The target was a DUF2442 domain-containing protein from Hyphomicrobiales.

Target sequence: MTEIVAIQSAEPVIFGVLKIVWSDGFEGVVDLRPLIAKGEMFEFLRAAPARFATVQREPYGHKIFWLDDQGDEIDFGSSSLRQRAERQAGLLHLAS

Starting antibody Fv, with VH and VL each numbered sequentially: VH: EVQLVQSGAEVKKPGSSVKVSCKASGGTYSSFNVSWVRQAPGQGLEWMGAIITLIDLTNYAQKFQGRVTITADESTSTAYMELSSLRSEDTAVYYCARSNAAKSRKYYWGQGTLVTVSS VL: NFMLTQPHSVSESPGKTVTISCTRSSGNIRNGFVQWYQQRPGSAPTTVIYEDNKRPSGVPDRFSGSIDSSSNSASLTISGLKTEDEADYYCQSSDLRLNIYIFGGGTKLTVL

Computed backbone of the complex, before any changes:
């Protein structure tokens, strides 16, 4: 079975960092700080860091998102987050 | 709204390469996603590959792996698709479909670029 | 990889309602968002539905999208058909594990 994995949970660890559990049981800590620091779409999070904790999971686990000041969804897809988690886990392996 | 302008039509010989550009204007973020999709005469839409600039990720359809190169320049809001080793069956209209990195599935489409491959 | 199967053509009279199906061959239709594109003859595609059921600004609310998990399919429904709705319609989803996009074969809608 080659079912694509969905996000089961996404919990803030610190500003810009999430712990994510996927439906296949994989758990990863995803560091989004480099992206949040440079993306214009993330200014609302930089200006009010407490808003990072308001992250929401789409009900079927396809994405996570925040609502910006205009009510628009600013999102990351499950596959993009998973690829980042796997890459970052590989970097931690090399560094440890 | 985002407006996309692609480079003009091209006539190419078999074995050569083509590079098509796709430039966005209007209220866009500097980071973006672009898919390249082609349509042969009388045929449906065929996905070739995509670039996600925020995470520096490119992916290609298996059919085009090794022949297609997709790049982007965030400073000019422009994506490029280069297809090498052209054959007559590569004759098609080539479209870019673009979204913002954070609003990633609402695609705007360019006008298309006709590439004709003939001797 | 999976396939998305659409009927080759559908037809219906102005003012009526048509539904175009998009059936996923393997894996759950809910594993990825479904988009729908309209392509009028001689024109570039335009997005009419994204993320299963959302409409871009400027798309009339007579266009709607839905997912039916039991049949493993997505549907585009166009009510109050107008002659300008005559076009090809493509569904699209993604294989999120491989990060690739899959298009359906397209459906030609004729408004008689």
């Amino acid at each position: 079975m080659t079912e694509i994995v969905a996000i089961q949970s996404a919990e803030p660890v610190i500003f810009g960092v999430l712990k994510i559990v996927w439906s296949d049981g994989f758990e990863g800590v995803v560091d989004l700080r480099p992206l949040i620091a440079k993306g214009e779409m993330f200014e609302f999070l930089r200006a009010a860091p407490a808003r990072f904790a308001t992250v929401q999971r789409e009900p079927y686990g396809h994405k996570i998102f925040w609502l910006d000041d205009q009510g628009d969804e600013i999102d990351f897809g499950s596959s993009s987050l998973r690829q980042r988690a796997e890459r970052q886990a590989g970097l931690l392996h090399l560094a440890s | 709204e985002v407006q996309l302008v692609q480079s003009g039509a091209e006539v190419k010989k078999p074995g050569s390469s083509v590079k098509v550009s796709c430039k966005a204007s209007g209220g866009t973020y500097s980071s973006f996603n672009v898919s390249w999709v082609r349509q042969a005469p009388g045929q449906g839409l065929e996905w070739m590959g995509a670039i996600i600039t925020l995470i520096d990720l490119t992916n290609y359809a298996q059919k085009f792996q090794g022949r297609v190169t997709i790049t982007a320049d965030e400073s000019t809001s422009t994506a490029y698709m280069e297809l090498s080793s052209l054959r007559s069956e590569d004759t098609a209209v080539y479209y870019c479909a673009r979204s913002n990195a954070a609003k990633s599935r609402k695609y705007y489409w360019g006008q298309g670029t006709l590439v004709t491959v003939s001797s | 990889n999976f396939m998305l199967t659409q009927p080759h053509s559908v037809s219906e009279s102005p003012g009526k309602t048509v539904t175009i199906s998009c059936t996923r061959s393997s894996g759950n239709i809910r594993n990825g968002f479904v988009q729908w594109y309209q392509q009028r003859p001689g024109s570039a595609p335009t997005t009419v539905i994204y993320e299963d059921n959302k409409r871009p600004s400027g798309v009339p609310d007579r266009f709607s999208g839905s997912i039916d998990s039991s049949s493993n399919s997505a549907s585009l429904t166009i009510s109050g058909l107008k002659t300008e709705d005559e076009a090809d319609y493509y569904c699209q989803s993604s294989d999120l594990r491989l990060n690739i996009y899959i298009f359906g074969g397209g459906t030609k809608l004729t408004v008689l």

All structures and outcomes described here were computed, so they reflect predictions rather than measured binding.

## Candidate 1: VL Asn31Val

VL Asn31Val was predicted to leave the stability of the complex essentially unchanged. Valine lay against target Ile4, as asparagine had, and added a backbone hydrogen bond to target His62. A more hydrophobic neighbour for the isoleucine brought no evident benefit, so the starting sequence remained the working design.

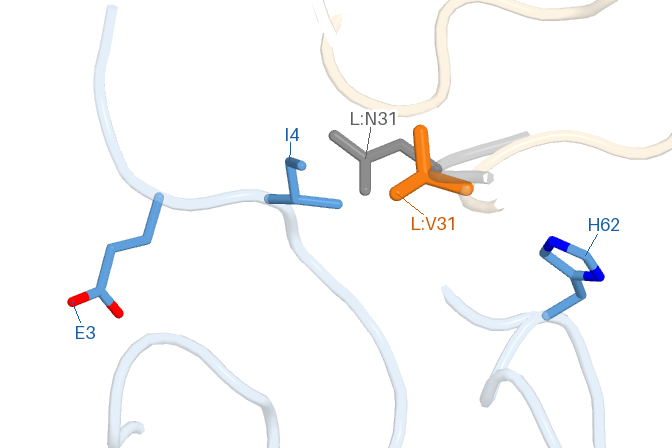
VL Asn31Val beside target Glu3, Ile4 and His62, with the old side chain in gray, the new one in orange and target residues in blue. The close-ups each come from a single predicted structure, whose polar contacts are dashed; some don't hold up in repeat predictions, and the text doesn't count them.

## Candidate 2: VH Ala102Leu and VL Phe33Gln

Together, VH Ala102Leu and VL Phe33Gln were predicted to destabilize the complex and were dropped. In CDR-H3, Ala102 had formed a backbone-to-backbone hydrogen bond with target Asp75, while VL Phe33 had rested against target Glu58, His62 and Lys63. The candidate could not be placed reliably, leaving crowding by leucine and loss of aromatic packing as possible explanations.

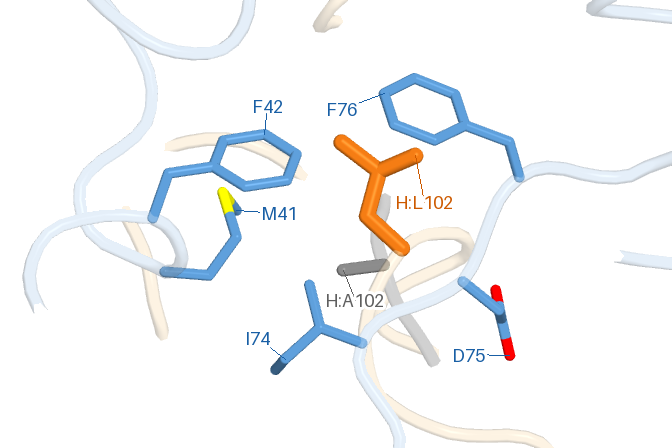
VH Ala102Leu with target Met41, Phe42, Ile74, Asp75 and Phe76.

## Candidate 3: VH Ala102Gly

On its own, VH Ala102Gly was predicted to destabilize the complex, so alanine stayed. No dependable binding geometry emerged. Glycine could in principle make the same backbone bond to target Asp75, which suggested that alanine's methyl group helped by filling space or restraining the loop.

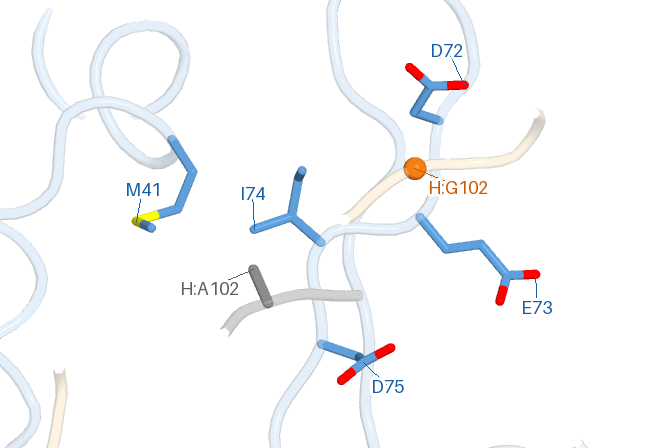
VH Ala102Gly, overlaid on the earlier design's pose, near target Met41, Ile74 and Asp75.

## Candidate 4: VH Ile52Ser and VL Arg97Ile

The pairing of VH Ile52Ser with VL Arg97Ile was predicted to stabilize the complex and became the working design. In CDR-L3, arginine had only grazed the target's N-terminal segment, whereas isoleucine settled against target Thr2, Ile4 and Val5, a plausible hydrophobic match. In CDR-H2, Ile52 had brushed target Ser80, and serine made no lasting contact.

Elsewhere, target Lys38 gained a backbone hydrogen bond with VH Thr53 and a salt bridge with VH framework residue Glu74. Either mutation, or both, could have produced the gain.

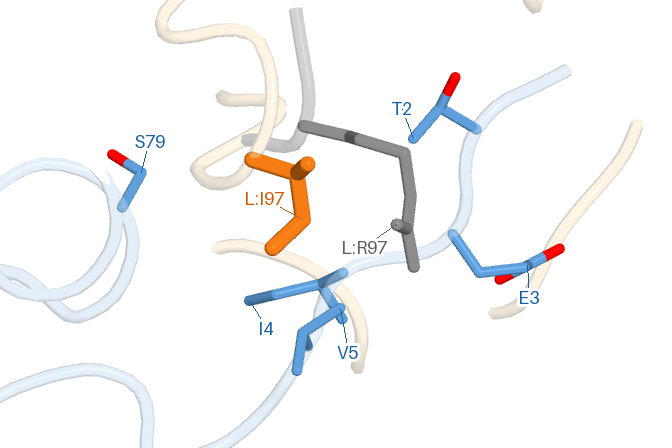
VL Arg97Ile with target Thr2, Glu3, Ile4, Val5 and Ser79.

## Candidate 5: VH Ser31Trp and VL Arg30Val

VH Ser31Trp with VL Arg30Val was predicted to destabilize the complex severely, and neither was kept. In CDR-L1, Arg30 had hydrogen-bonded to and packed against target Tyr60, with a backbone bond to target His62. VH Ser31 had only skimmed target Lys38, Glu40 and Met41. Without a trustworthy model of the new complex, loss of the arginine could not be distinguished from a poor fit of the bulky tryptophan.

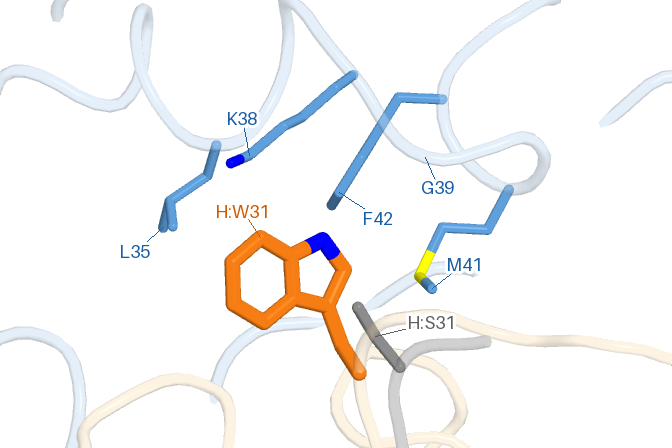
VH Ser31Trp with target Leu35, Lys38, Gly39, Met41 and Phe42.

## Candidate 6: VH Tyr29Val and VL Leu98Tyr

Combining VH Tyr29Val and VL Leu98Tyr was predicted to destabilize the complex, and the working design stood. VH Tyr29 had lain against target Glu40 and Met41, and VL Leu98 against target Thr2. Neither replacement held a consistent contact, and VH Ser30 lost a hydrogen bond to target Glu40. Valine may have been too short, or the new tyrosine the wrong shape.

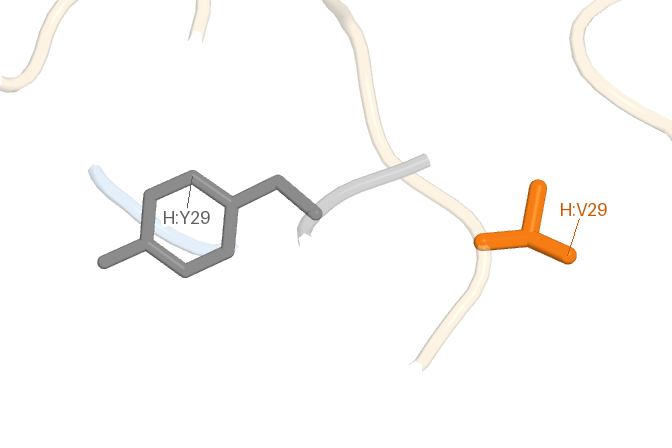
VH Tyr29Val, with the old binder overlaid on the new pose and no target residue near enough to draw.

## Candidate 7: VH Ser31Gln

The single mutation VH Ser31Gln was predicted to stabilize the complex and was carried forward. Where serine had made only glancing contact from CDR-H1, the longer glutamine hydrogen-bonded to the backbone of target Glu40. VH Leu54 also moved its packing from target Phe42 to Lys38, and VL Asn28 met target Ile4. The amide may have helped directly or through these accompanying shifts.

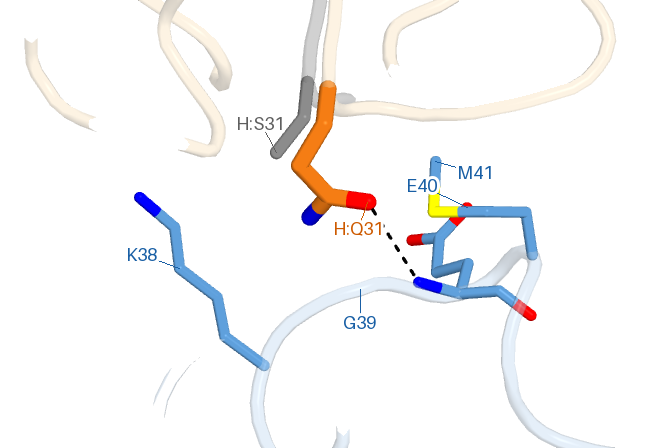
VH Ser31Gln with target Lys38, Gly39, Glu40 and Met41.

## Candidate 8: VH Thr53Val and VH Ile55Asp

The CDR-H2 mutations VH Thr53Val and Ile55Asp were predicted to destabilize the complex and were discarded. Valine lost the backbone bond to target Lys38. Aspartate exchanged isoleucine's packing against target Leu35 for a hydrogen bond to target Ser80, backbone bonds to target Arg84 and Arg87, and a salt bridge with that same Arg84. These polar contacts may not have repaid the cost of stripping water from a charge, although the valine could also have been responsible.

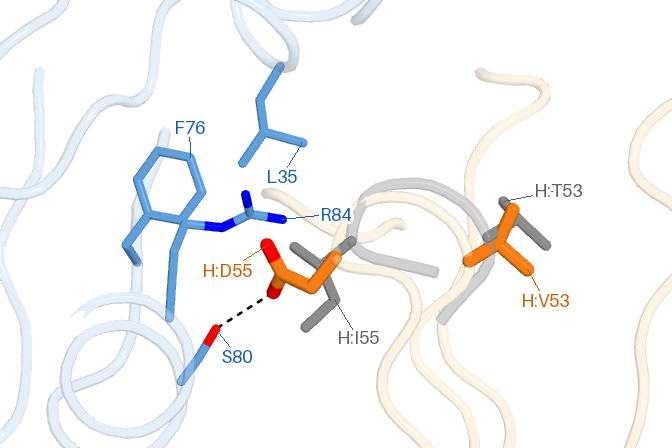
VH Ile55Asp and Thr53Val with target Leu35, Phe76, Ser80 and Arg84.

## Candidate 9: VH Leu57Phe and VL Arg30Gly

A candidate carrying VH Leu57Phe and VL Arg30Gly was predicted to destabilize the complex and was set aside. Phenylalanine found no steady partner where leucine had brushed target Gln83. Glycine kept the backbone bond to target His62 but gave up the interactions with target Tyr60. VL Asn28, Phe33 and Asn99 also lost contacts with target Ile4, Glu58 and Ser79, respectively, hinting that the arginine helped seat VL.

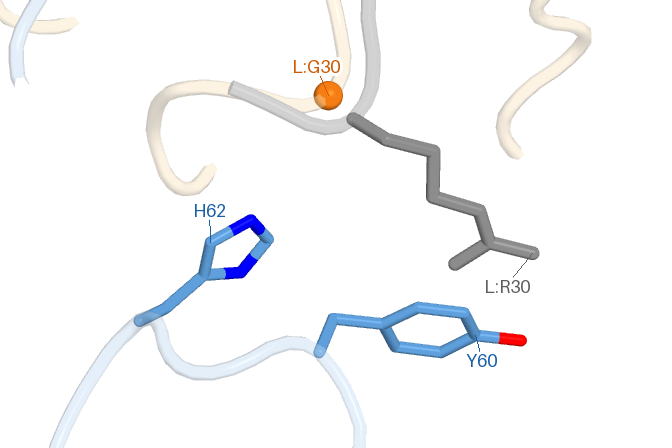
VL Arg30Gly with target Tyr60 and His62.

## Candidate 10: VL Asn31Asp

Predicted stability hardly moved with VL Asn31Asp, which was not adopted. The similarly shaped aspartate still leaned on target Ile4. VH Lys103 gained a salt bridge with target Asp68, and VL Ile97 gained packing against target Glu3 and Ile4, while VL Asn28 lost its contact with the latter. The rearrangement brought no clear net benefit.

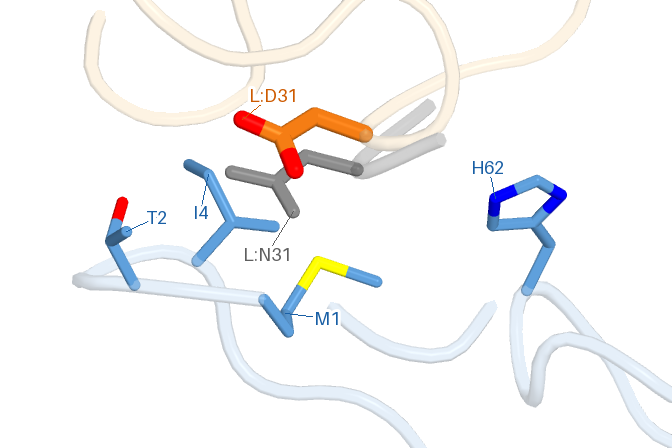
VL Asn31Asp with target Met1, Thr2, Ile4 and His62.

## Candidate 11: VH Ile55Phe and VL Leu96Arg

Introduced together, VH Ile55Phe and VL Leu96Arg were predicted to stabilize the complex, and both entered the working design. Phenylalanine kept isoleucine's contact with target Leu35 and extended to target Phe76, Ser80, Leu81 and Arg84, apparently filling a largely hydrophobic recess. In CDR-L3, leucine had scarcely reached target Val5 and Ser79, whereas arginine hydrogen-bonded to and lay against target His62.

VH Gln31 replaced VH Leu54 against target Lys38, while VH Leu57 and VL Ile97 gained packing with target Ser80 and Glu3, respectively. Both mutations looked useful, but neither was tested alone.

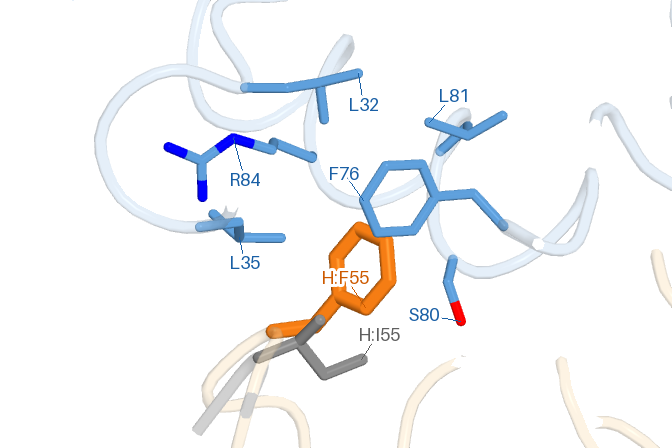
VH Ile55Phe with target Leu32, Leu35, Phe76, Ser80, Leu81 and Arg84.

## Candidate 12: VL Arg30Val and VL Asn31Val

The adjacent mutations VL Arg30Val and Asn31Val were predicted to destabilize the complex greatly and were rejected. VL Val30 retained the backbone bond to target His62 but lost target Tyr60, and VL Val31 only grazed target Ile4 and His62. VH Phe55 also lost packing with target Leu81 and Arg84, as did VH Leu57 with target Ser80. Since Asn31Val alone had been neutral in the starting design, removing the arginine was the likelier cause.

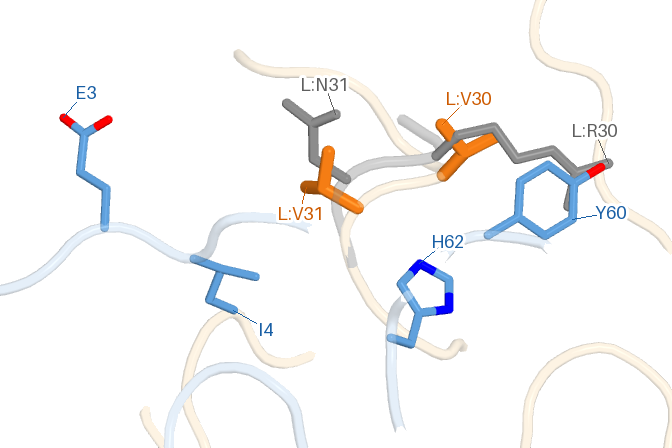
VL Arg30Val and Asn31Val with target Glu3, Ile4, Tyr60 and His62.

## Candidate 13: VH Ala101Val

VH Ala101Val was predicted to destabilize the complex, so alanine was retained. Both residues made only marginal contact with target Met41, which did not explain the result. However, VH Ala102 lost its packing against that methionine, and VH Phe55 lost target Leu81. The branched valine may have shifted CDR-H3 enough to disturb other contacts.

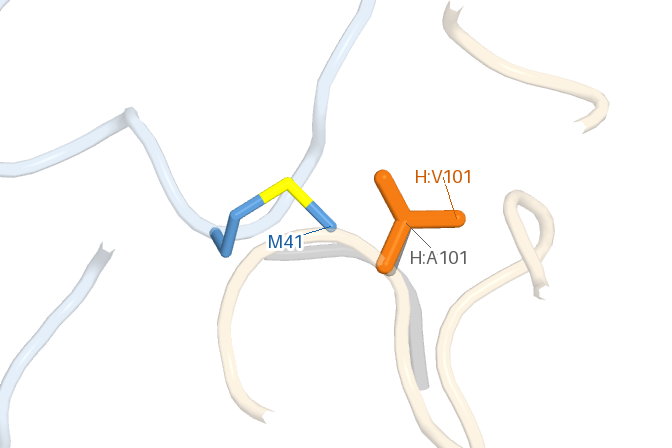
VH Ala101Val beside target Met41.

## Candidate 14: VL Asn31Asp and VL Arg96Glu

The acidic pair VL Asn31Asp and Arg96Glu was predicted to destabilize the complex and was not kept. Aspartate preserved the packing against target Ile4, but glutamate abandoned target His62 and merely brushed target Ser78 and Ser79. VH Phe55, VH Leu57 and VL Ile97 lost contacts with target Leu81, Ser80 and Glu3, respectively. The earlier neutrality of Asn31Asp pointed to Arg96Glu, perhaps through its shorter reach or reversed charge.

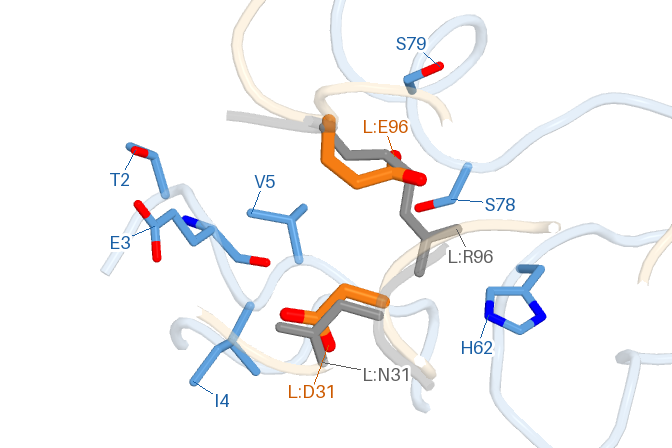
VL Arg96Glu and Asn31Asp near target Ile4, His62, Ser78 and Ser79.

## Candidate 15: VH Gln31Asn and VH Tyr107Gln

VH Gln31Asn with VH Tyr107Gln was predicted neither to stabilize nor to destabilize the complex appreciably, leaving the working design in place. The shorter asparagine lost the packing against target Lys38 and the bond to target Glu40, while VH position 107 had no persistent contact before or after. VH Thr53 and Glu74 released target Lys38, VH Ala102 left target Met41, and VH Leu54 regained target Phe42. The contacts did not explain why these losses cost so little.

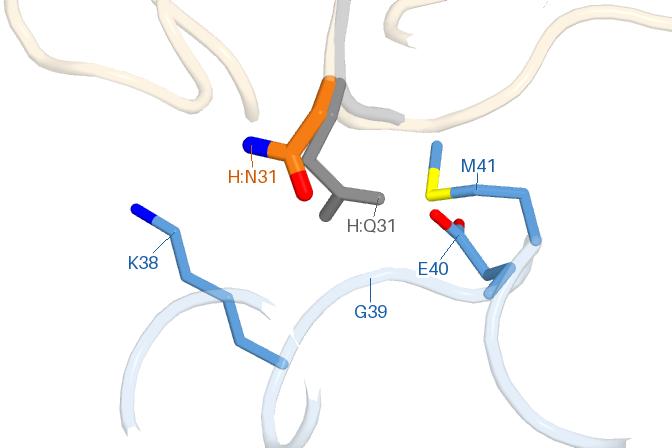
VH Gln31Asn with target Lys38, Gly39, Glu40 and Met41.

## The resulting design

Candidate 11 was the best overall, with a complex predicted to be far more stable than the starting one and a confidently modelled interface. It carried VH Ser31Gln, Ile52Ser and Ile55Phe, together with VL Leu96Arg and Arg97Ile.

Final sequence: VH: EVQLVQSGAEVKKPGSSVKVSCKASGGTYSQFNVSWVRQAPGQGLEWMGAISTLFDLTNYAQKFQGRVTITADESTSTAYMELSSLRSEDTAVYYCARSNAAKSRKYYWGQGTLVTVSS VL: NFMLTQPHSVSESPGKTVTISCTRSSGNIRNGFVQWYQQRPGSAPTTVIYEDNKRPSGVPDRFSGSIDSSSNSASLTISGLKTEDEADYYCQSSDRILNIYIFGGGTKLTVL

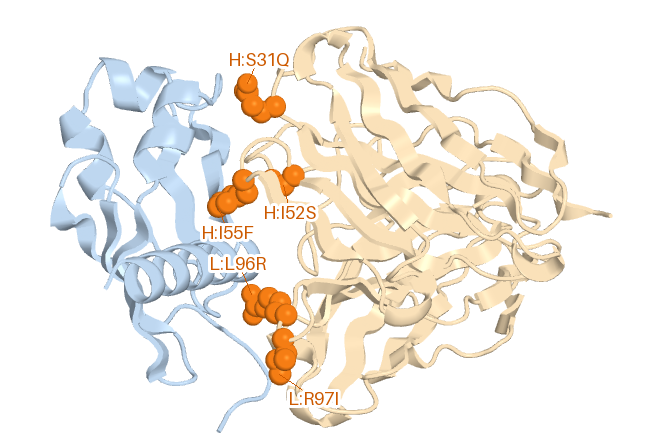
The whole final complex, with the target in pale blue, the binder in pale orange and side chains that differ from the start as orange spheres.

## What the predictions favored

In VL, the predictions favored arginines at positions 30 and 96, long enough to both pack against and hydrogen-bond to target Tyr60 and His62, respectively. The best design also placed hydrophobic VL Ile97 by the target's N-terminus and kept aromatic VL Phe33 against target Glu58, His62 and Lys63. VL position 31 accepted valine or aspartate without benefit.

In VH, they favored glutamine over serine at position 31, near target Glu40, and alanines at positions 101 and 102, where CDR-H3 met target Met41 and Asp75. Paired mutations gave less direct support for aromatic rings at VH position 55, among target Leu35, Phe76 and Leu81, and at VH position 29, against target Met41.

The clearest change to avoid was replacing VL Arg30, since every candidate that did so fared worse, although each carried a second mutation. Valine at VH 101 and glycine at VH 102 were disfavored individually, and acidic residues at VH 55 or VL 96 appeared only in complexes predicted to be less stable, even when a new salt bridge formed.